A tryptophan on a β-strand, flanked by two arginines in the same strand, marks this site on a virulence factor domain-containing protein from Alphaproteobacteria. The binder is a nanobody.

Target, possibly one domain of the full protein: MAQKIIVYWRDIPAQILVKQGRKSARRELPAMFMEAIDACAMRIGAKDSDAYMAEWRRTDPVSVTDDLETEADAALTDLVSAYPKERLKTLLANGGSEHD

Starting nanobody: QVQLQESGGGLVQPGSSLRLSCAASGFNFSALNMHWVRQAPGKGPEWVSIILPDGSSTNYATSVKGRFSISRDNPSKTLYLQMNSLRPEDSAVYYCARLIVVLDLGGKFVWSIAYRGQGTQVTVSS

This is the structural model for those sequences.
């Protein structure tokens, strides 16, 4: 079994990691996600890299099949579908957070 | 297609100044953090500096803090590195780069190079 982890900056997804021992598959979400993250960091006044780094988080690992590339591709498709542009606009307007 | 092209390197004496430039295209430059990294012969890449999208915040590696200054001009999609009081240990190929944060296999968030240009050589020698 491999482990799937989703990486967020606040509540904006950025990356997928699927790992098994020393093997891994990684995917980045489309460029507009990183653009939103950097815009949010600017708006909240993240004046140094420590403040920016402190907002990165990961999910607890979820067990998936050991076809690392297929699992990473499937997770990417699901995340992109879950974050249409309207959801991303709301996150951007709230500084990267869904709500309290 | 992402393109980053560095220029402004050269051979200079210790104590000299140089200004590096980086022309960016093929991505939304003004929306993203940008970085300088450098690589000396036989060594791994060394992070030098970061600048936020609007230029409002910068940070530097301890080895260059106080001597180097990063800046950007978003209308011209250009990144700069002003290097003052150059030392022989500053000799390296300098890269304009987009770094991202990744989770390494040990569970730590670290900077990783997403893309960089071809580099510009800086040599500081008597």
């Amino acid at each position: 079994m491999a482990q799937k982890i989703i990486v967020y900056w606040r509540d904006i997804p950025a990356q997928i990691l699927v790992k098994q021992g020393r093997k891994s598959a990684r995917r980045e979400l489309p460029a507009m996600f990183m653009e939103a993250i950097d815009a949010c960091a600017m708006r909240i006044g993240a004046k140094d890299s420590d403040a920016y780094m402190a907002e990165w988080r990961r999910t607890d690992p979820v067990s998936v099949t050991d076809d690392l590339e297929t699992e990473a591709d499937a997770a990417l498709t699901d995340l992109v579908s879950a974050y249409p542009k309207e959801r991303l606009k709301t996150l951007l307007a709230n500084g990267g957070s869904e709500h309290d | 297609q992402v393109q980053l092209q560095e220029s402004g390197g050269g051979l200079v004496q210790p104590g000299s100044s140089l200004r590096l430039s980086c022309a960016a295209s093929g991505f939304n430059f003004s929306a993203l953090n940008m970085h300088w990294v450098r690589q000396a012969p036989g060594k791994g890449p060394e992070w030098v500096s970061i600048i936020l999208p609007d230029g409002s915040s910068t940070n530097y590696a301890t080895s260059v803090k106080g001597r180097f200054s990063i800046s950007r001009d978003n209308p011209s999609k250009t990144l700069y590195l002003q290097m003052n009081s150059l030392r022989p240990e500053d000799s390296a190929v300098y890269y304009c780069a987009r770094l991202i944060v990744v989770l390494d296999l040990g569970g730590k968030f670290v900077w990783s190079i997403a893309y960089r240009g071809q580099g510009t050589q800086v040599t500081v020698s008597s």

All structures and binding changes here are computed, and none is confirmed by measurement. Numbering runs sequentially along each chain and follows no antibody scheme.

At the start, the binder's CDR3 lies across the target's strands, with binder Val101 and Phe109 against that tryptophan, Trp56. CDR1 meets the target's helical Glu35 and Asp38, while CDR2 meets its Met42 and Lys47. Each design is made from, and compared with, the best so far: the incumbent.

Problem. Does the G107L variant hold the target more tightly?

Solution. Yes, by prediction. Binder Gly107, in CDR3, makes no lasting contact, whereas leucine reaches target Ile5, Lys19 and Arg58. Lysine and arginine have long hydrocarbon stems, so a side chain here probably fills unused space against them. This design becomes the incumbent.

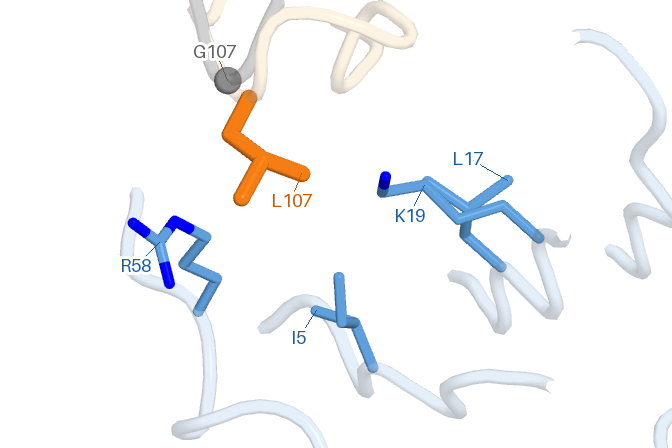
G107L, with the old side chain gray, the new one orange, and target Ile5, Leu17, Lys19 and Arg58 blue. Dashes in these pictures mark polar contacts in a single prediction; the text goes by what most predictions agree on, which may be fewer bonds.

Problem. How does binding shift, if at all, with L103E/F109D?

Solution. Predicted binding shifts far downward. In the incumbent, binder Leu103 and Phe109 together cover target Ile5, Val7, Leu17 and Trp56, along with nearby arginines. Burying carboxylates on that greasy patch is probably costly, but the variant cannot be placed reliably, so its contacts are unknown.

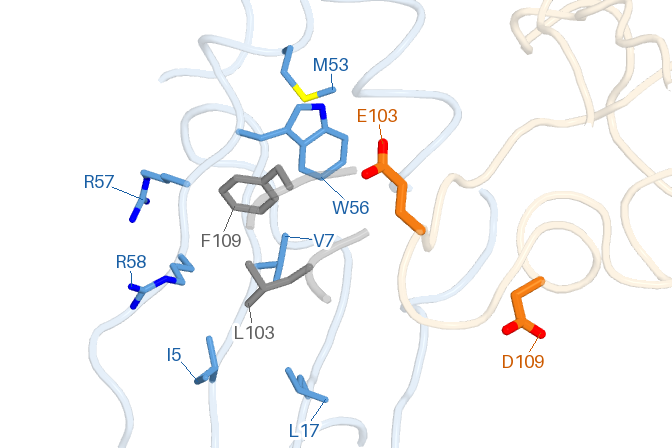
L103E/F109D laid onto the incumbent's pose, near target Ile5, Val7, Leu17, Trp56 and Arg58.

Problem. Suppose someone swaps in L52K/L105R. Is that an upgrade?

Solution. No, a large predicted downgrade. Binder Leu105 rests against target Leu17, Lys19 and Arg22; arginine gives up that packing and brings a positive charge near Arg22, which may repel it. Binder Lys52 keeps leucine's contact with target Met42 and hydrogen-bonds to the Ala41 backbone. Packing also fades elsewhere, and neither swap can be blamed alone.

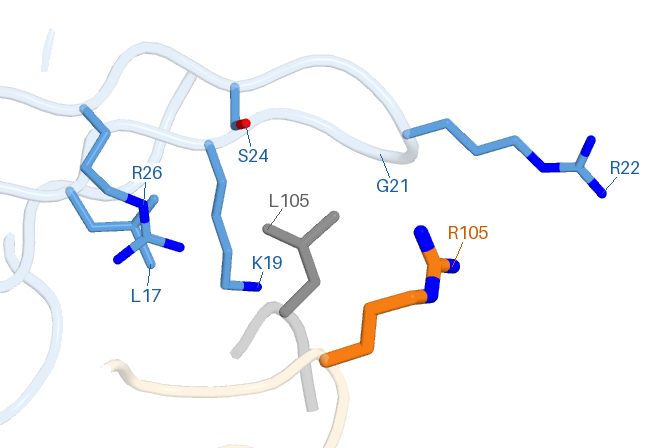
L105R beside target Leu17, Lys19, Arg22 and Arg26.

Problem. Does P53Y/L105G strengthen the binder's hold?

Solution. No, modelled binding gets much weaker. Binder Pro53 touches target Met42 and binder Leu105 touches target Leu17, Lys19 and Arg22, but neither replacement keeps a steady contact. Binder Leu103 and Leu107 also lose some packing. Removing a proline or adding a glycine could loosen either loop.

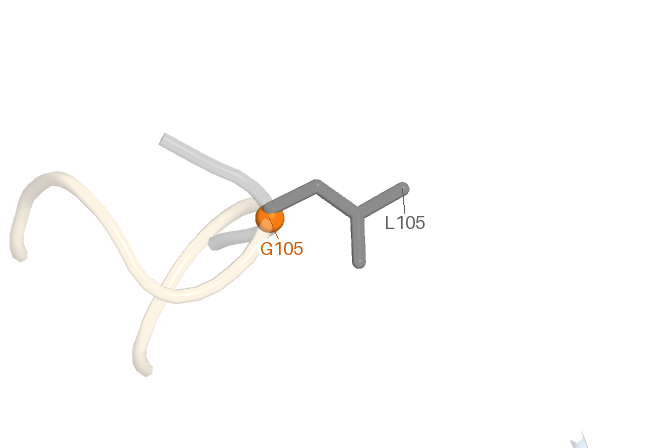
L105G, with the incumbent laid onto the new pose and no target residue near enough to draw.

Problem. Any binding penalty from D54L?

Solution. Yes, a predicted penalty. Binder residue 54, in CDR2, lies against target Met42 as either aspartate or leucine. Leucine looks the more natural partner for methionine, and the contacts do not explain the loss.

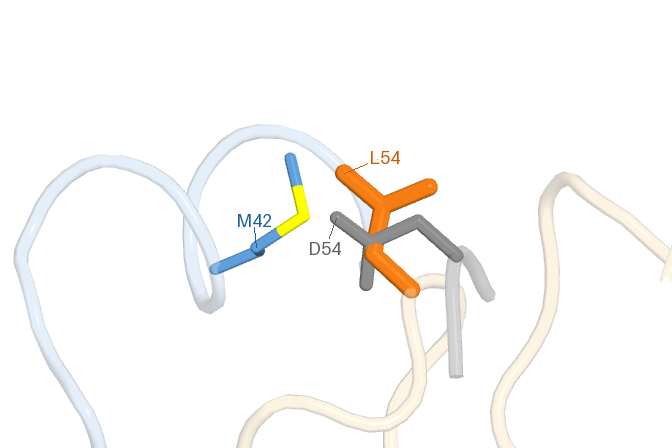
D54L next to target Met42.

Problem. Could R98H/V102H boost affinity?

Solution. No, it is expected to reduce it. Binder Arg98 forms a salt bridge with target Asp38, which the shorter, mostly neutral histidine loses. Binder His102 settles against target Arg26, which valine only grazes, and other contacts come and go. The lost bridge is a plausible cause, though not an isolated one.

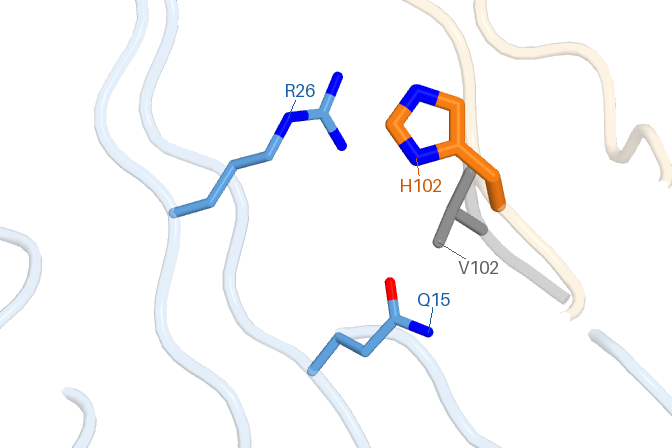
V102H with target Gln15 and Arg26.

Problem. Does the N33G/D54L variant grip more tightly?

Solution. Seemingly not; its predicted grip loosens. Binder residue 33 keeps its backbone hydrogen bond to target Asp38, and residue 54 stays on target Met42, but binder Phe109 slips off target Arg58. Since D54L is unfavorable alone, the glycine need not be responsible.

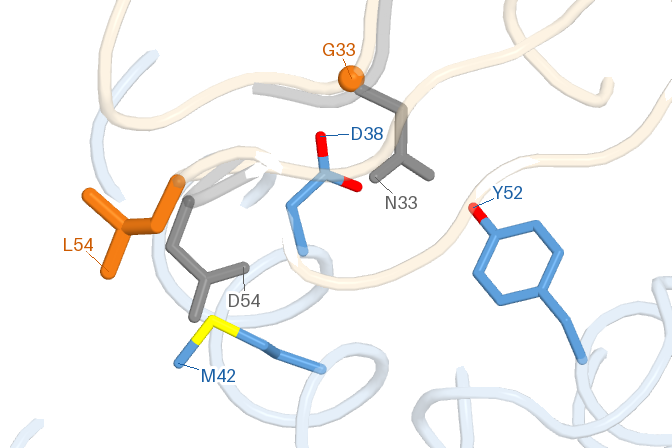
N33G/D54L with target Asp38, Met42 and Tyr52.

Problem. Which way, if any, does binding move with A31Y/F109E?

Solution. Steeply downward, in the prediction. Binder Ala31 originally meets target Glu35, and binder Phe109 covers target Val7, Trp56, Arg57 and Arg58; the variant has no trustworthy placement. Again an acid at 109 accompanies a large loss, suggesting that this patch prefers a nonpolar ring, though the bulky tyrosine may contribute.

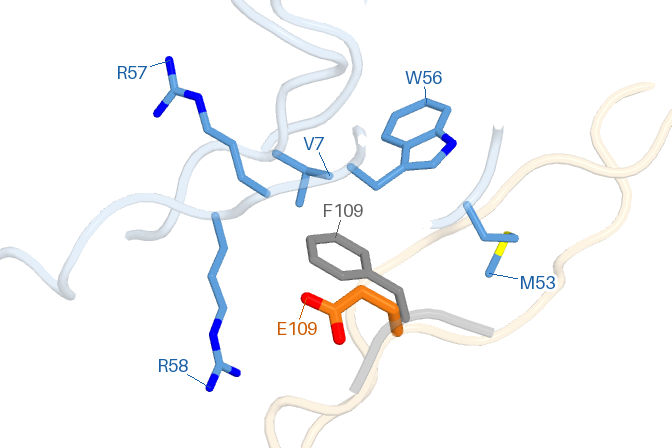
F109E among target Val7, Met53, Trp56, Arg57 and Arg58.

Problem. Would swapping in N33F/S112E be an upgrade?

Solution. Yes, a computed upgrade. Binder Phe33 retains asparagine's backbone hydrogen bond to target Asp38 and adds packing against target Asp38, Ala41 and Tyr52. Binder residue 112 has no stable contact either way. The ring's cover of the helical surface is the likelier explanation, and both swaps enter the incumbent.

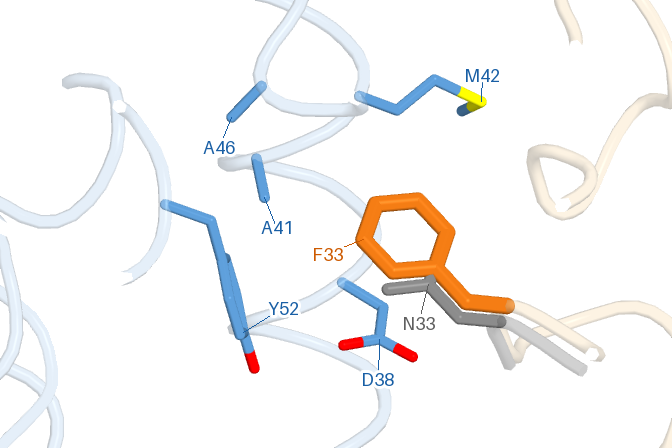
N33F facing target Asp38, Ala41, Met42 and Tyr52.

Problem. Does P53V/L107E strengthen binding?

Solution. No, predicted binding stays roughly where it is. Binder Val53 touches target Met42 as proline does. Binder Glu107 gives up leucine's contact with target Ile5 but forms salt bridges with target Lys19 and Arg58, so charge pairing may compensate for lost packing. The incumbent stays.

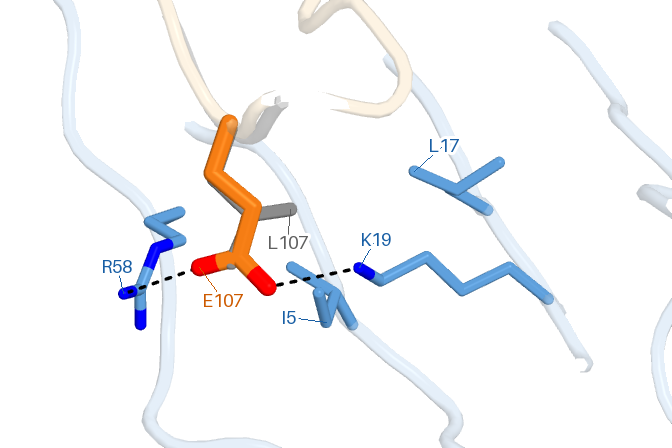
L107E near target Ile5, Leu17, Lys19 and Arg58.

Problem. Any penalty from the reversion E112S?

Solution. None is predicted, and no bonus either. Neither side chain at binder position 112 engages the target steadily, which points to Phe33 as the source of the earlier gain. The incumbent keeps Glu112.

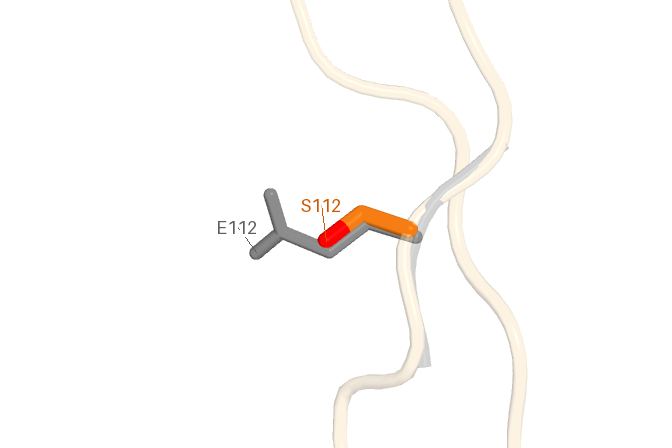
E112S, with no target residue close enough to show.

Problem. Could S30G/V102I raise affinity?

Solution. No, computed binding stays level. Binder position 30 has no persistent contact as serine or glycine. Binder Val102 brushes target Gln15, and isoleucine only brushes Gln15 and Arg26. Both positions seem peripheral, and neither swap is kept.

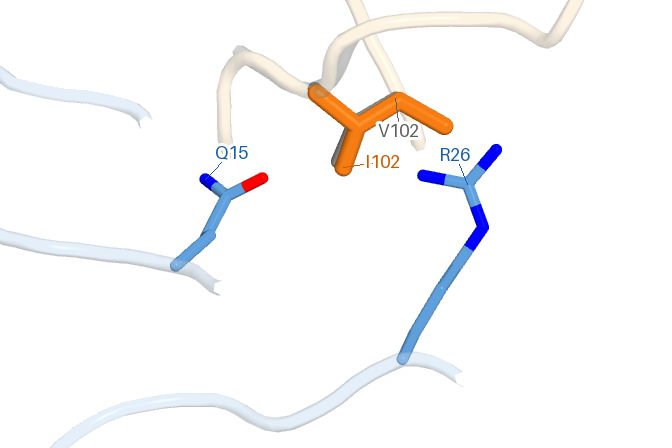
V102I beside target Gln15 and Arg26.

Problem. Does the A31G/L105T variant hold on more tightly?

Solution. Seemingly not; its modelled grip stays similar. Binder Gly31 only skims target Glu35, where alanine packs. Binder Thr105 trades leucine's packing for a backbone hydrogen bond to target Lys19. CDR2 gains contacts with target Gly45 and Ala46, perhaps offsetting losses at binder Phe33 and Leu107. Leucine at 105 thus appears replaceable, though the incumbent stands.

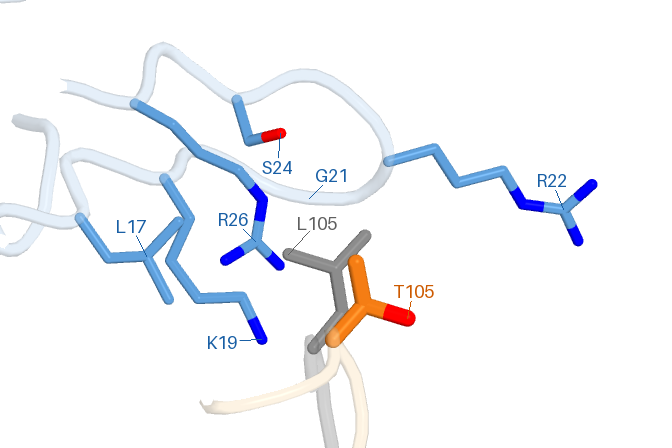
L105T alongside target Leu17, Lys19 and Arg22.

Problem. How does binding respond to N28V/D54R?

Solution. It is predicted to fall sharply. Binder Asn28 hydrogen-bonds to target Glu35, which valine's side chain cannot do, and binder Arg54 loses aspartate's contact with target Met42. Binder Leu32 and Pro53 also let go of those residues, suggesting that both loops ease off the helix. Each swap's share is unknown.

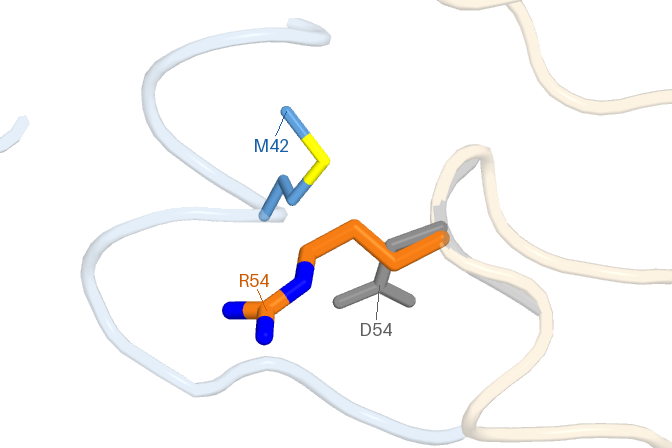
D54R near target Met42, with the incumbent laid onto the new pose.

Problem. Suppose F33N restores the asparagine. Is that an upgrade?

Solution. No, a predicted downgrade. Binder Asn33 keeps the backbone hydrogen bond and packing with target Asp38 but no longer reaches target Ala41 or Tyr52. This lone swap isolates phenylalanine's benefit, which probably comes from that wider coverage.

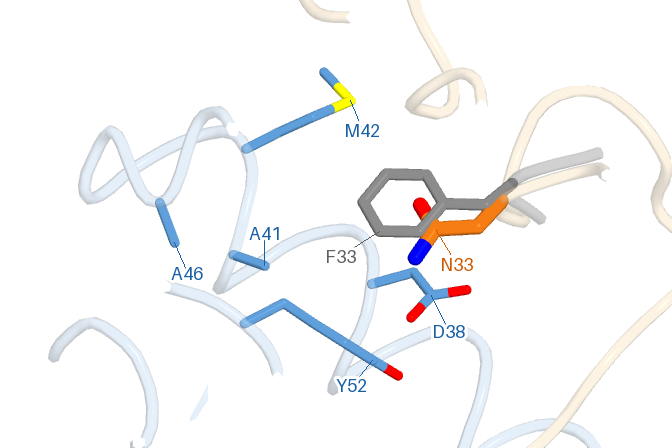
F33N facing target Asp38, Ala41, Met42 and Tyr52.

Problem. Does S57A/V101P strengthen the hold on the target?

Solution. Yes, it strengthens predicted binding. Binder Ala57 stays against target Lys47. Binder Pro101 preserves valine's backbone hydrogen bond to target Gln15 and its packing with Tyr52, Met53 and Trp56. Meanwhile binder Phe109 gains target Met53, and binder Trp111 gains target Ser49. Proline may stiffen CDR3 in a useful shape, but neither swap is tested alone. Both join the incumbent.

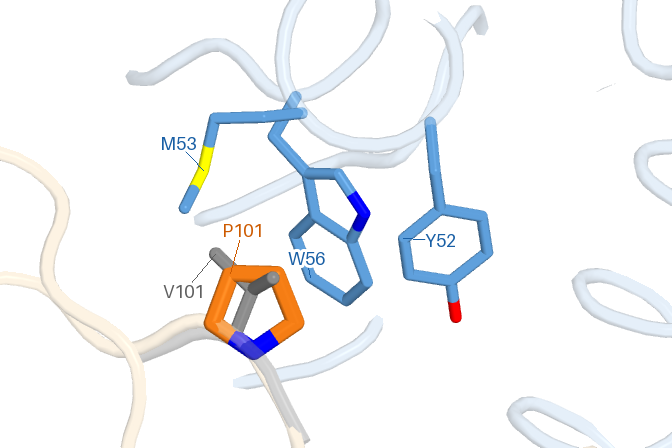
V101P against target Tyr52, Met53 and Trp56.

Problem. Any binding penalty from L103D?

Solution. Yes, a large one is predicted. Binder Asp103 gains a salt bridge with target Arg58 but loses leucine's packing on target Ile5 and Val7 and its backbone hydrogen bond to Arg26. Binder Leu105 and Leu107 lose contacts too. New polar links, including a bridge from binder Glu112 to target Arg26, apparently cannot replace this nonpolar cluster.

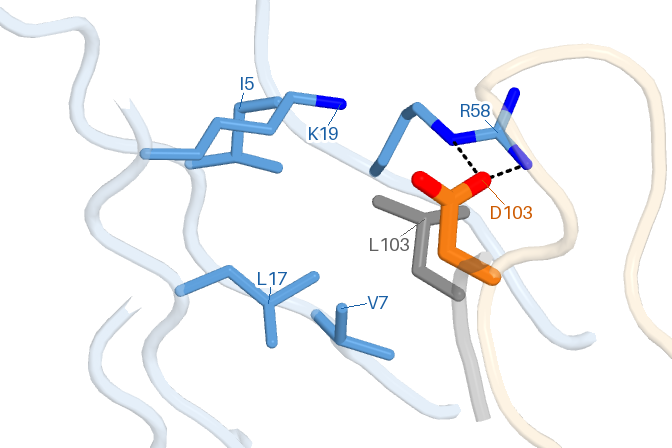
L103D among target Ile5, Val7, Leu17, Lys19 and Arg58.

The best design overall carries N33F/S57A/V101P/G107L/S112E. Its interface is modelled confidently, and its predicted binding is far better than at the start.

Final nanobody: QVQLQESGGGLVQPGSSLRLSCAASGFNFSALFMHWVRQAPGKGPEWVSIILPDGSATNYATSVKGRFSISRDNPSKTLYLQMNSLRPEDSAVYYCARLIPVLDLGLKFVWEIAYRGQGTQVTVSS

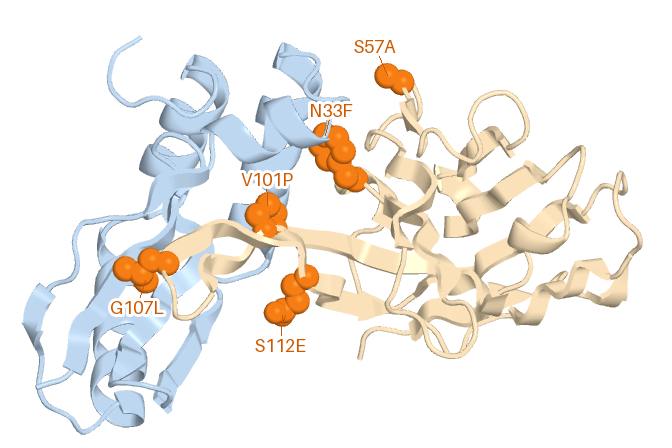
The final complex, with the target pale blue, the binder pale orange and the changed side chains as orange spheres.

The predictions favor a binder that covers the target's strands with nonpolar CDR3 side chains: Leu103 on target Ile5 and Val7, and Phe109 on target Val7 and Trp56. Binder Pro101 and Trp111 extend that cover to target Tyr52 and Met53. Binder position 107 benefits from a side chain that reaches target Lys19 and Arg58, whether leucine or, apparently, glutamate, while 105 accepts leucine or threonine.

Along the helix, they favor binder Phe33 over target Asp38 and Ala41, and binder Asp54 beside target Met42. Less certainly, they favor keeping binder Arg98 paired with target Asp38 and binder Asn28 with target Glu35.

The clearest things to avoid in the binder are aspartate at 103 and leucine at 54. Paired swaps also cast doubt on glutamate at 103, acids at 109, arginine at 54, and arginine or glycine at 105. Although the target's strands are rich in positive charge, the predictions favor keeping their nonpolar patch covered over trading that cover for a salt bridge.